# A nanobody on a repeat-protein surface: what each mutation did

The surface in question is one face of a leucine rich repeat variant protein from Nostoc sp. CENA543, built from short repeats stacked side by side. The starting nanobody covered several helices and the loops between them. That face mixes greasy and aromatic side chains with lysines, histidines and a few acids, and some loops leave backbone groups open to hydrogen bonds.

Target sequence: MAKLIELAEGRSSQRAWVAIHPSLPTQILSRLAADIDSDVRLNVAINPHTPVDILVKLADDKNSKVRFHTAINPNTPSSLSQQLLSNLANDKDSMIRLHVAKFLETPVDVLVQLAQDEHSEVRRAANNNPNR

Starting nanobody: QVQLVESGGGLVQAGGSLRLSCAASGRFQLILIAGWFRQAPGKEREFVAVVVWLSGSTDYAHSVKGRFTISRDNAKNTVYLQMNSLKPEDTAVYYCAVRAVLPGRRYRTYWGQGTQVTVSS

Backbone model:
Amino acid sequence: MAKLIELAEGRSSQRAWVAIHPSLPTQILSRLAADIDSDVRLNVAINPHTPVDILVKLADDKNSKVRFHTAINPNTPSSLSQQLLSNLANDKDSMIRLHVAKFLETPVDVLVQLAQDEHSEVRRAANNNPNR
Amino acid sequence: QVQLVESGGGLVQAGGSLRLSCAASGRFQLILIAGWFRQAPGKEREFVAVVVWLSGSTDYAHSVKGRFTISRDNAKNTVYLQMNSLKPEDTAVYYCAVRAVLPGRRYRTYWGQGTQVTVSS
């Protein structure tokens, strides 16, 4: 516990690393979810134990990588996940759209949209998704 | 049922270089995080390097910073460790680890079988 608190108050790489720790107290997760460094917030979104109230906050994060990992987090409600994935299918970064197209739980209507994407890799991923 | 296959280990003289590879295959949706760990005889497994897959952000153990570089190839689901300026104390079995997203949004960490790196003085 004391070691985790120390890392959460350290430099950005230490804060990012501790954000994925499975035993991190909710108050520390909440603080790291508001961290200035998007890599810290991203790792909070990756953490499978992040509570729903924190994930709802991260769903509005300015960084699309944070929003993507929020969408696929096990604790994110399905309706919020679907909303995030639909919005991310329009993201300017083709790597984000590629990840949405690869994700098995992406809604079928989103996959139909991505099958018409400007990038061939996104189109191929959407067409090869077994849940289309 | 994710399999990790490490390669690239071997015997090298001090000051030399090696590149380790770890290819992930099997039933997974996405890689979240990949990393390298090592274990010397009689010692505990220790962290070497990590990369967050989507962002590309990396971190390193102090003992290897500046000498080792972790990278990944998204198309090949492969993580690499470029090891330069090798020292005898780098001698260890190197393990890759991958945290993957499985169907049903389940997260699981997988480990490779390990590859031996031996640095002679």

Residues are counted sequentially along each chain, not by an antibody scheme. Both the structures and the verdicts below are a prediction model's view of the interface; nothing was measured in a lab.

In the starting model, CDR1 lay over target Phe68, His99 and Lys102 and reached the Phe103-Leu104 loop. CDR2 sat near target Asp39, Lys65 and His99. CDR3 ran along the loops holding target Pro48, Asn73, Pro74 and Glu105. Each step below was tried on the template, meaning the best design so far.

## CDR1, CDR2 and the arginine of CDR3

Step 1 was L32F + L54F. After this pair of mutations, the binder was predicted to show a large loss in affinity relative to the template, which stayed unchanged. Binder Leu32 in CDR1 had only light contact with target Ile46, His69 and Ile72, while Leu54 in CDR2 lay against Lys65 and His99. The model could not place the variant reliably, so its new contacts are unknown. Phe is bulkier than Leu and may have fitted poorly at one site or both.

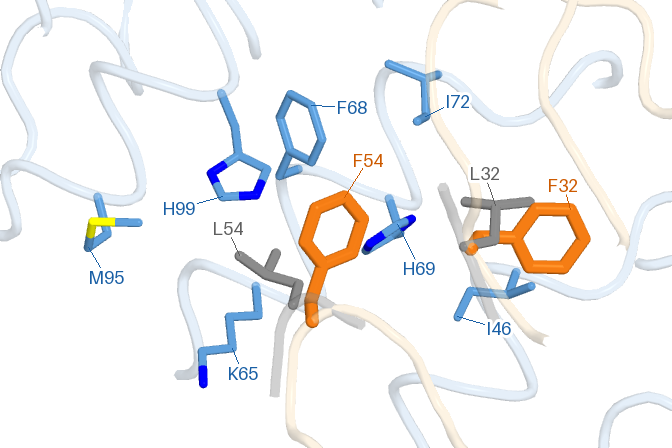
Close-up of L32F + L54F, with the old side chains gray, the new ones orange and target residues including Ile46, Lys65, His69 and His99 blue. Each close-up shows one of several predicted models, with close polar atoms joined by dashes; only those that persist from model to model count as bonds in the text.

Step 2 was L30T + R105E. The model estimated that this pair greatly diminished binding, and the template was kept. Leu30 had covered target Phe68, His99 and Lys102. Arg105 had formed a salt bridge with target Glu105, and its side chain had hydrogen-bonded to the backbone of Ala71, Asn73 and Thr76. No dependable arrangement emerged for the variant. Putting Glu opposite Glu probably replaced attraction with repulsion, though the polar Thr30 may have hurt too.

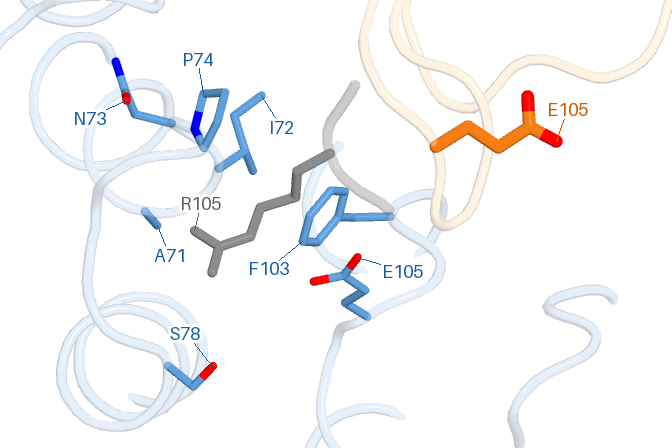
Close-up of R105E, laid onto the earlier design's pose, near target Asn73, Pro74, Phe103 and Glu105.

Step 3 was Q29R + R105F. Bound to the target, this variant was predicted to associate far less readily than the template, which carried on as before. Gln29 in CDR1 had touched target Phe103 and Leu104, and its side chain had hydrogen-bonded to the backbone of Leu104. The model gave no trustworthy pose. Phe105 cannot form a salt bridge, a likely part of the problem, but the effect of Arg29 cannot be separated from it.

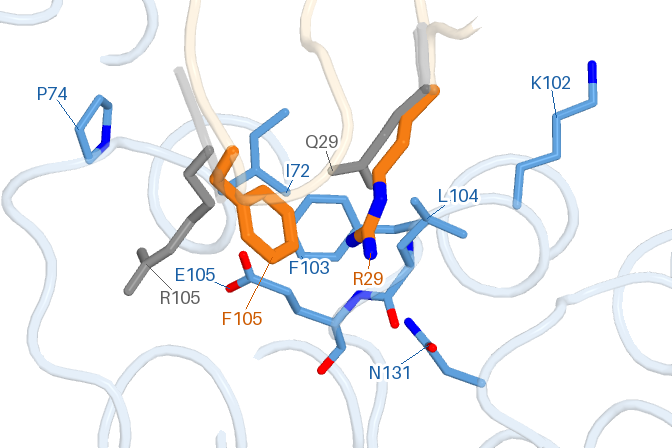
Close-up of Q29R + R105F, laid onto the earlier design's pose, near target Phe103, Leu104 and Glu105.

Step 4 was I33L + S55N. The predicted binding call against the target was a large loss, so neither mutation was carried forward. Ile33 in CDR1 had rested on target Ile20, and Ser55 in CDR2 had only grazed Asp39, Leu42 and Lys65. Both replacements are modest, and with no reliable pose for the variant, the contacts do not explain so large a drop.

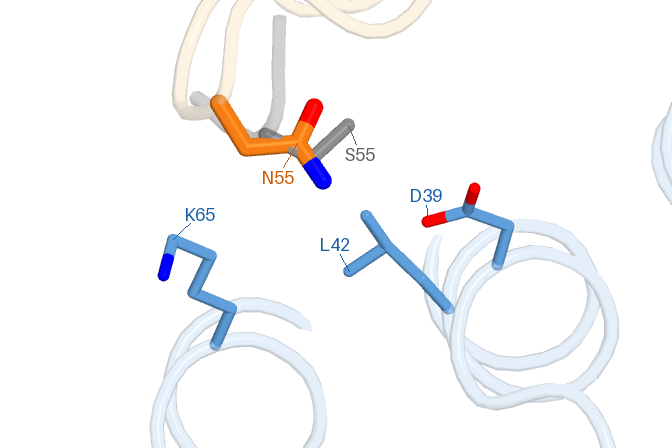
Close-up of S55N beside target Asp39, Leu42 and Lys65.

Step 5 was L32F + S57N. The variant was expected to lose much of its affinity for the target, and the template held. Position 32 was receiving Phe again, this time alongside a change at Ser57, the CDR2 residue that had hydrogen-bonded to target Asp39. The interface could not be modelled with confidence. The bulk of Phe32 is again a plausible cause, but Asn57 is larger than Ser as well, and the step does not divide the blame.

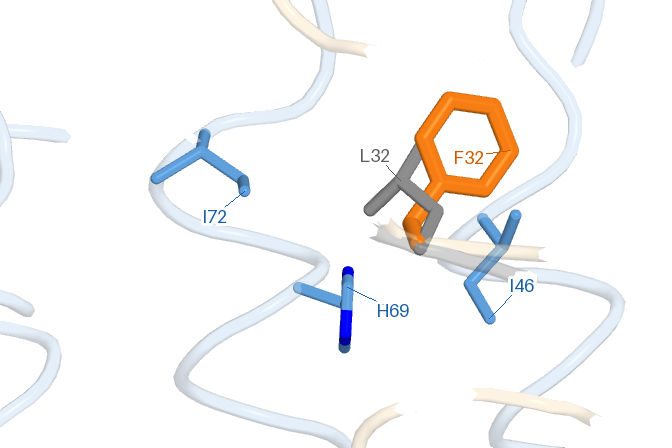
Close-up of L32F beside target Ile46, His69 and Ile72.

Step 6 was Q29V + R105Y. The variant was predicted to bind the target far less avidly than the template, which was retained. Val29 has no polar side-chain group to replace Gln29's hydrogen bond to the Leu104 backbone, and Tyr105 lacks the positive charge that had paired with target Glu105. Either loss could matter. The variant's own contacts were too uncertain to read.

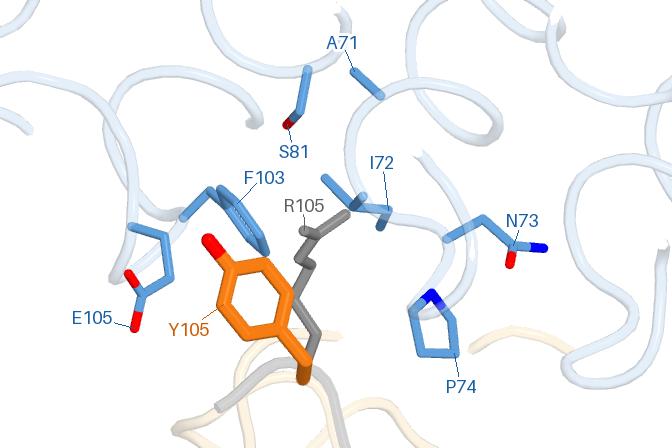
Close-up of R105Y near target Asn73, Pro74, Phe103 and Glu105.

## CDR3 along the proline loops

Step 7 was Y107I on its own. After this mutation, the binder was predicted to show a loss in affinity relative to the template, so Tyr107 stayed. This CDR3 residue had lain against target Pro48 and Pro74. Aromatic rings often stack well on proline, and Ile cannot offer that, which may explain the result. The variant's pose was too unsure to show what Ile107 did instead.

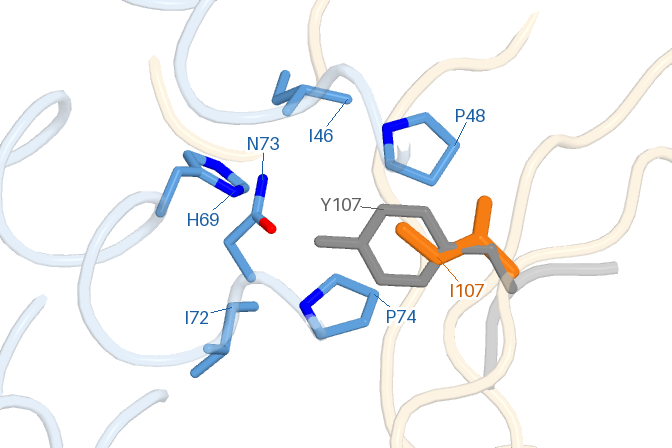
Close-up of Y107I near target Ile46, Pro48 and Pro74.

Step 8 was Y107R. The model estimated that this single mutation boosted binding, and the variant became the new template. Arg107 kept contact with target Pro74 but gave up Pro48. Elsewhere, Leu54 now reached Phe68, framework Asn74 touched Met95, and Arg105 met Pro74. Arg105 also lost its side-chain hydrogen bond to the backbone of Ala71 and its own backbone hydrogen bond to Glu105. With contacts both won and lost, the list does not clearly account for the gain.

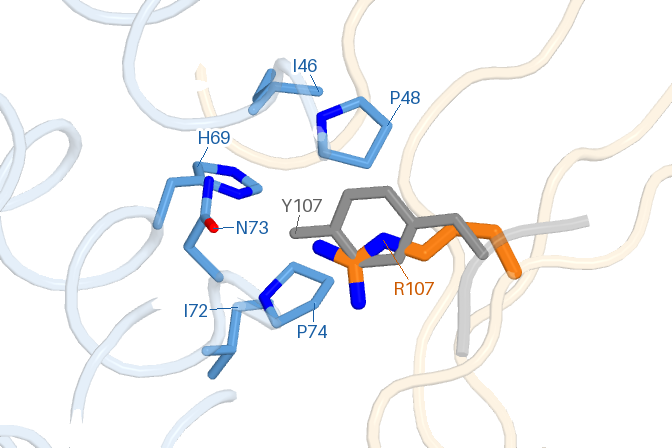
Close-up of Y107R near target Ile46, Pro48 and Pro74.

Step 9 was L30I + R107Y, the second mutation restoring the original Tyr. Bound to the target, this variant was predicted to associate less readily than the template, and both changes were dropped. Ile30 kept Leu30's contacts with target Phe68, His99, Lys102 and Phe103. Tyr107 regained Pro48, held Pro74 and hydrogen-bonded through its side chain to the backbone of Ile46. On paper that looks no poorer, so the contacts do not explain the loss. It does agree with step 8, where Arg was preferred to Tyr.

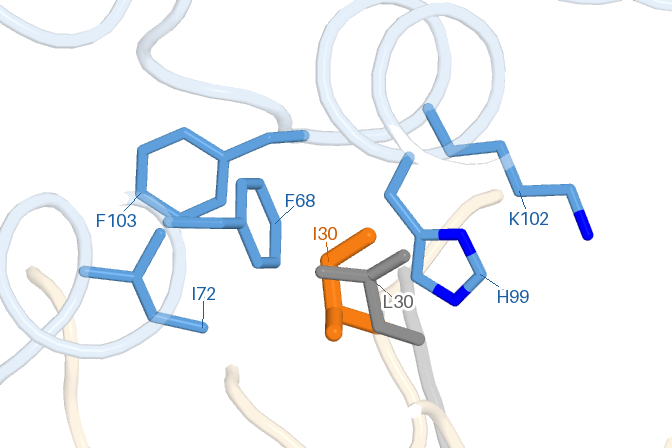
Close-up of L30I beside target Phe68, His99, Lys102 and Phe103.

Step 10 was R105E, this time alone. The predicted binding call against the target was a large loss, and Arg105 remained in the template. Its side chain had been joined to target Glu105 by a salt bridge and to the backbone of Asn73 and Thr76 by hydrogen bonds, while also touching Ile72, Pro74 and Phe103. The variant had no settled pose. With no second mutation to share the blame, the likeliest reason is charge: an acid now faced an acid.

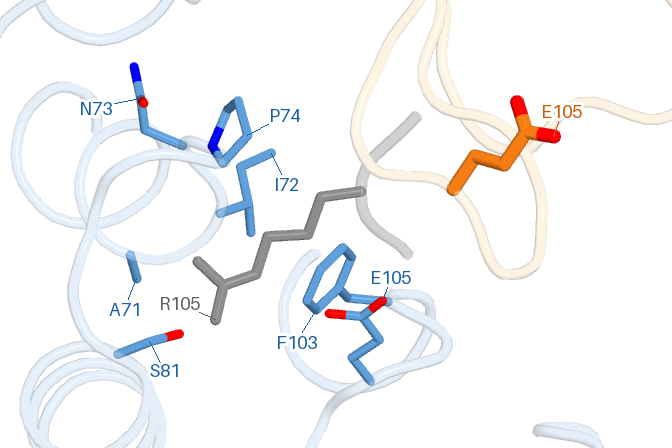
Close-up of R105E near target Asn73, Pro74, Phe103 and Glu105.

Step 11 was R107K. The variant was expected to lose much of its affinity for the target, so the template kept Arg107. Arg had been resting on target Pro74. Lys is also positively charged, so charge alone cannot be what favored Arg here. The broad, flat end group of Arg, which Lys lacks, may matter, but the model offered no firm pose to test that idea.

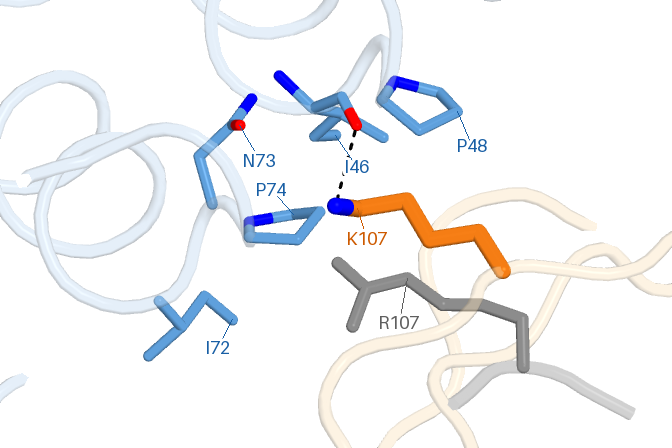
Close-up of R107K near target Ile46, Pro48, Asn73 and Pro74.

## CDR2 and the helix carrying Trp17

Step 12 was L54F + D59R. The variant was predicted to bind the target far less avidly than the template, which did not change. Leu54 had nestled among target Lys65, Phe68, Met95, Ile96 and His99, while Asp59 in CDR2 had touched and hydrogen-bonded to Trp17. No credible placement came out for the variant. Phe54 may have been too large for its surroundings, yet Arg59 also reversed a charge, and either could be responsible.

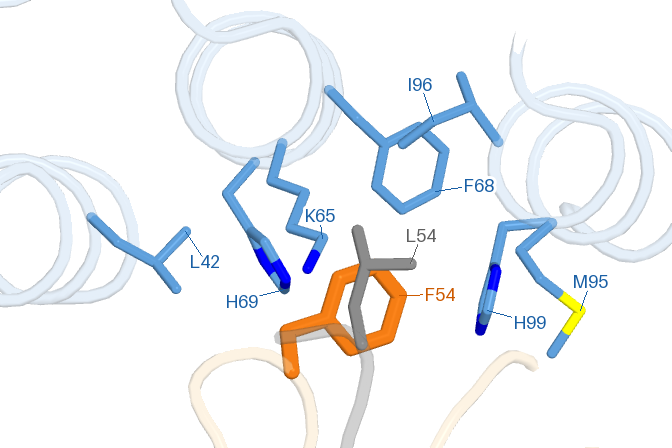
Close-up of L54F among target Lys65, Phe68, Met95, Ile96 and His99.

Step 13 was V50L + V101T. After these mutations, the binder was predicted to show a large loss in affinity relative to the template, and both valines stayed. Val50 in CDR2 had pressed on target Trp17, and Val101 in CDR3 had brushed Ile72 and Phe103. Leu50 is larger than Val, while Thr101 is more polar beside greasy neighbors. Either might have done harm, but the pose was too uncertain to tell.

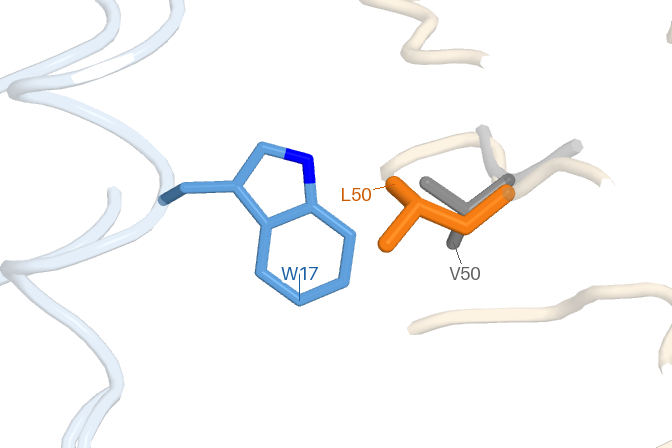
Close-up of V50L beside target Trp17.

Step 14 was S57F + R107S. The model estimated that this pair diminished binding, and the template was kept. Phe57 touched target Ser13, Ala16 and Asp39 but gave up Ser57's hydrogen bond to Asp39. Ser107 found no lasting contact where Arg107 had met Pro74, although Arg105 regained its side-chain hydrogen bond to the Ala71 backbone. The short Ser107 probably left a gap, but Phe57 may have contributed to the loss.

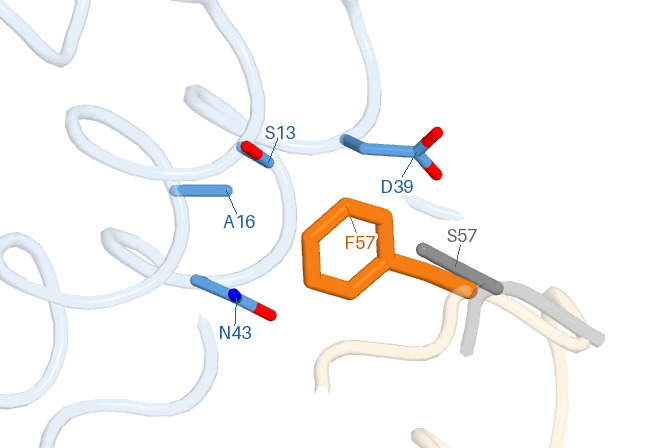
Close-up of S57F near target Ser13, Ala16, Asp39 and Asn43.

## The greasy patches under all three loops

Step 15 was L32I + V101L. Bound to the target, this variant was predicted to associate more readily than the template, and it took over as the new one. Ile32 now lay against target Ile46 and His69, and Leu101 made firmer contact with Phe103. Ser55 also met Lys65, while Gln29 lost touch with Phe103. Better-filled greasy contacts are a reasonable explanation, but the two mutations were not tested apart.

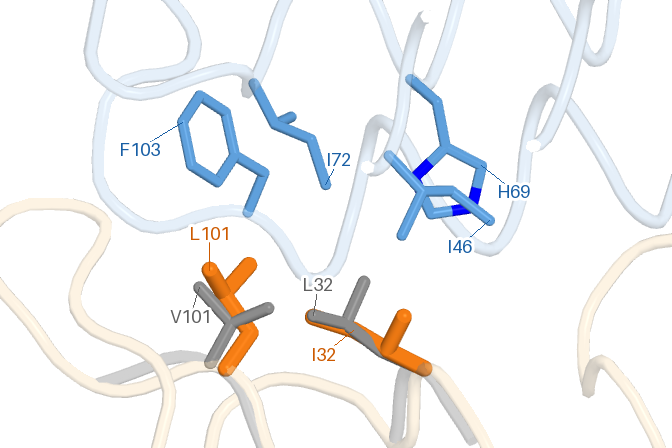
Close-up of L32I + V101L near target Ile46, His69, Ile72 and Phe103.

Step 16 was L54I + D59Y. The predicted binding call against the target was a gain, and both mutations entered the template. Ile54 kept target Lys65, Phe68, Ile96 and His99 and added Leu42 and His69. Tyr59 exchanged Asp59's hydrogen bond to Trp17 for one to Asn43, and spread over Ala16, Trp17 and Ile20. Framework Phe47 also reached Trp17, and Arg107's side chain hydrogen-bonded to the Ile46 backbone. Ile32 lost Ile46, and Val52 lost Trp17. Tyr can offer both an aromatic surface and a polar group, which may suit this helix, though Ile54 could share the credit.

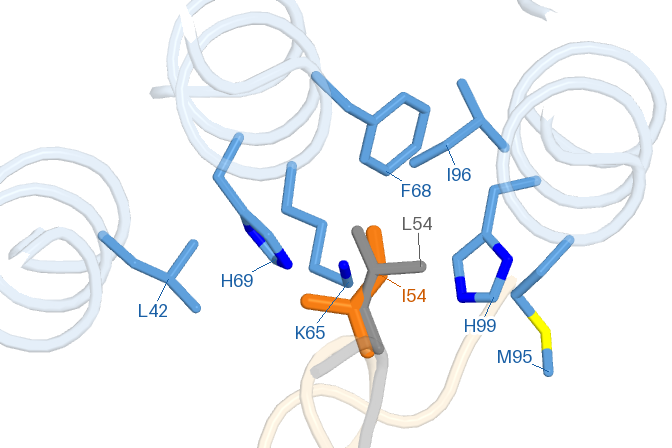
Close-up of L54I among target Leu42, Lys65, Phe68, His69, Ile96 and His99.

Step 17 was L30D. The variant was expected to lose affinity for the target, so Leu30 stayed in the template. Asp30 gained a hydrogen bond to target His99 but gave up Leu30's contacts with Phe68 and Lys102, and Arg107 lost its hydrogen bond to the Ile46 backbone. One new polar contact probably did not repay the lost greasy surface.

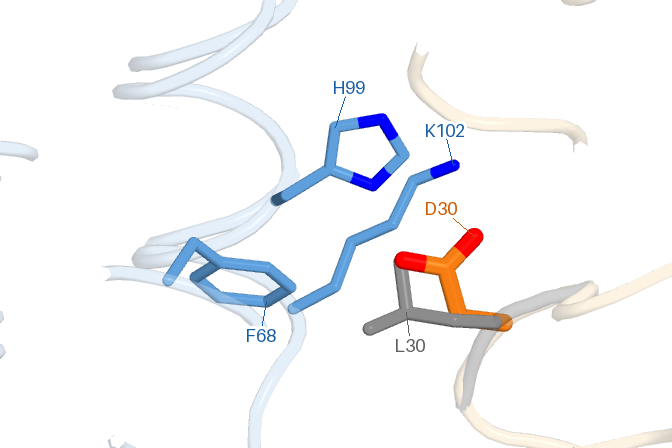
Close-up of L30D beside target Phe68, His99 and Lys102.

## The whole interface

The best design overall was the template left by step 16, carrying L32I, L54I, D59Y, V101L and Y107R. It was predicted to bind far better than the starting nanobody, though whether it binds in reality is unknown.

Final nanobody: QVQLVESGGGLVQAGGSLRLSCAASGRFQLIIIAGWFRQAPGKEREFVAVVVWISGSTYYAHSVKGRFTISRDNAKNTVYLQMNSLKPEDTAVYYCAVRALLPGRRRRTYWGQGTQVTVSS

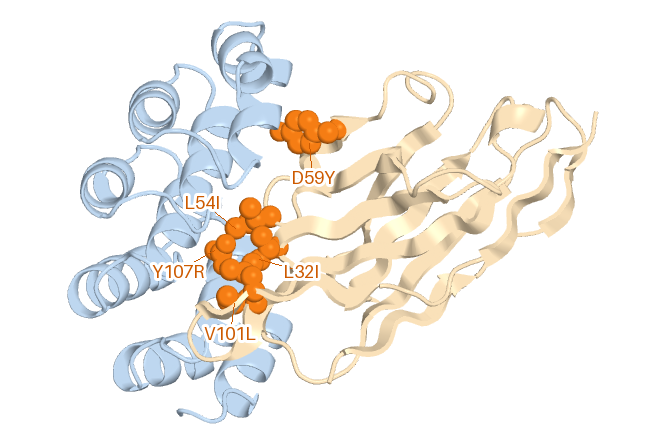
The whole final complex, with the target pale blue, the binder pale orange and the side chains that differ from the start shown as orange spheres.

## What this target wants from a binder

The predictions favor Arg at binder position 105, facing target Glu105 and the open backbone near Asn73. Glu failed there even as a lone change; Phe and Tyr failed too, but only alongside changes at Gln29. At position 107, beside Pro74, Arg was favored over Tyr, and Lys was no substitute.

The greasy patches call for side chains of the right size. Leu30 suits Phe68, His99 and Lys102, and Asp was a poor trade. Ile at 32 and 54 and Leu at 101 appeared in winning pairs, while Phe at 32 or 54 appeared only in losing ones. That points to aliphatic rather than aromatic groups there, without proving it for any single position. Tyr59 looks well matched to the Trp17 helix, with the same caution.

Gln29, Ile33, Val50, Ser55 and Ser57 are best left alone for now, since every change tried there came in a losing pair. Above all, the predictions advise against placing an acid opposite Glu105, giving up greasy cover over Phe68, or assuming that two residues of like charge are interchangeable.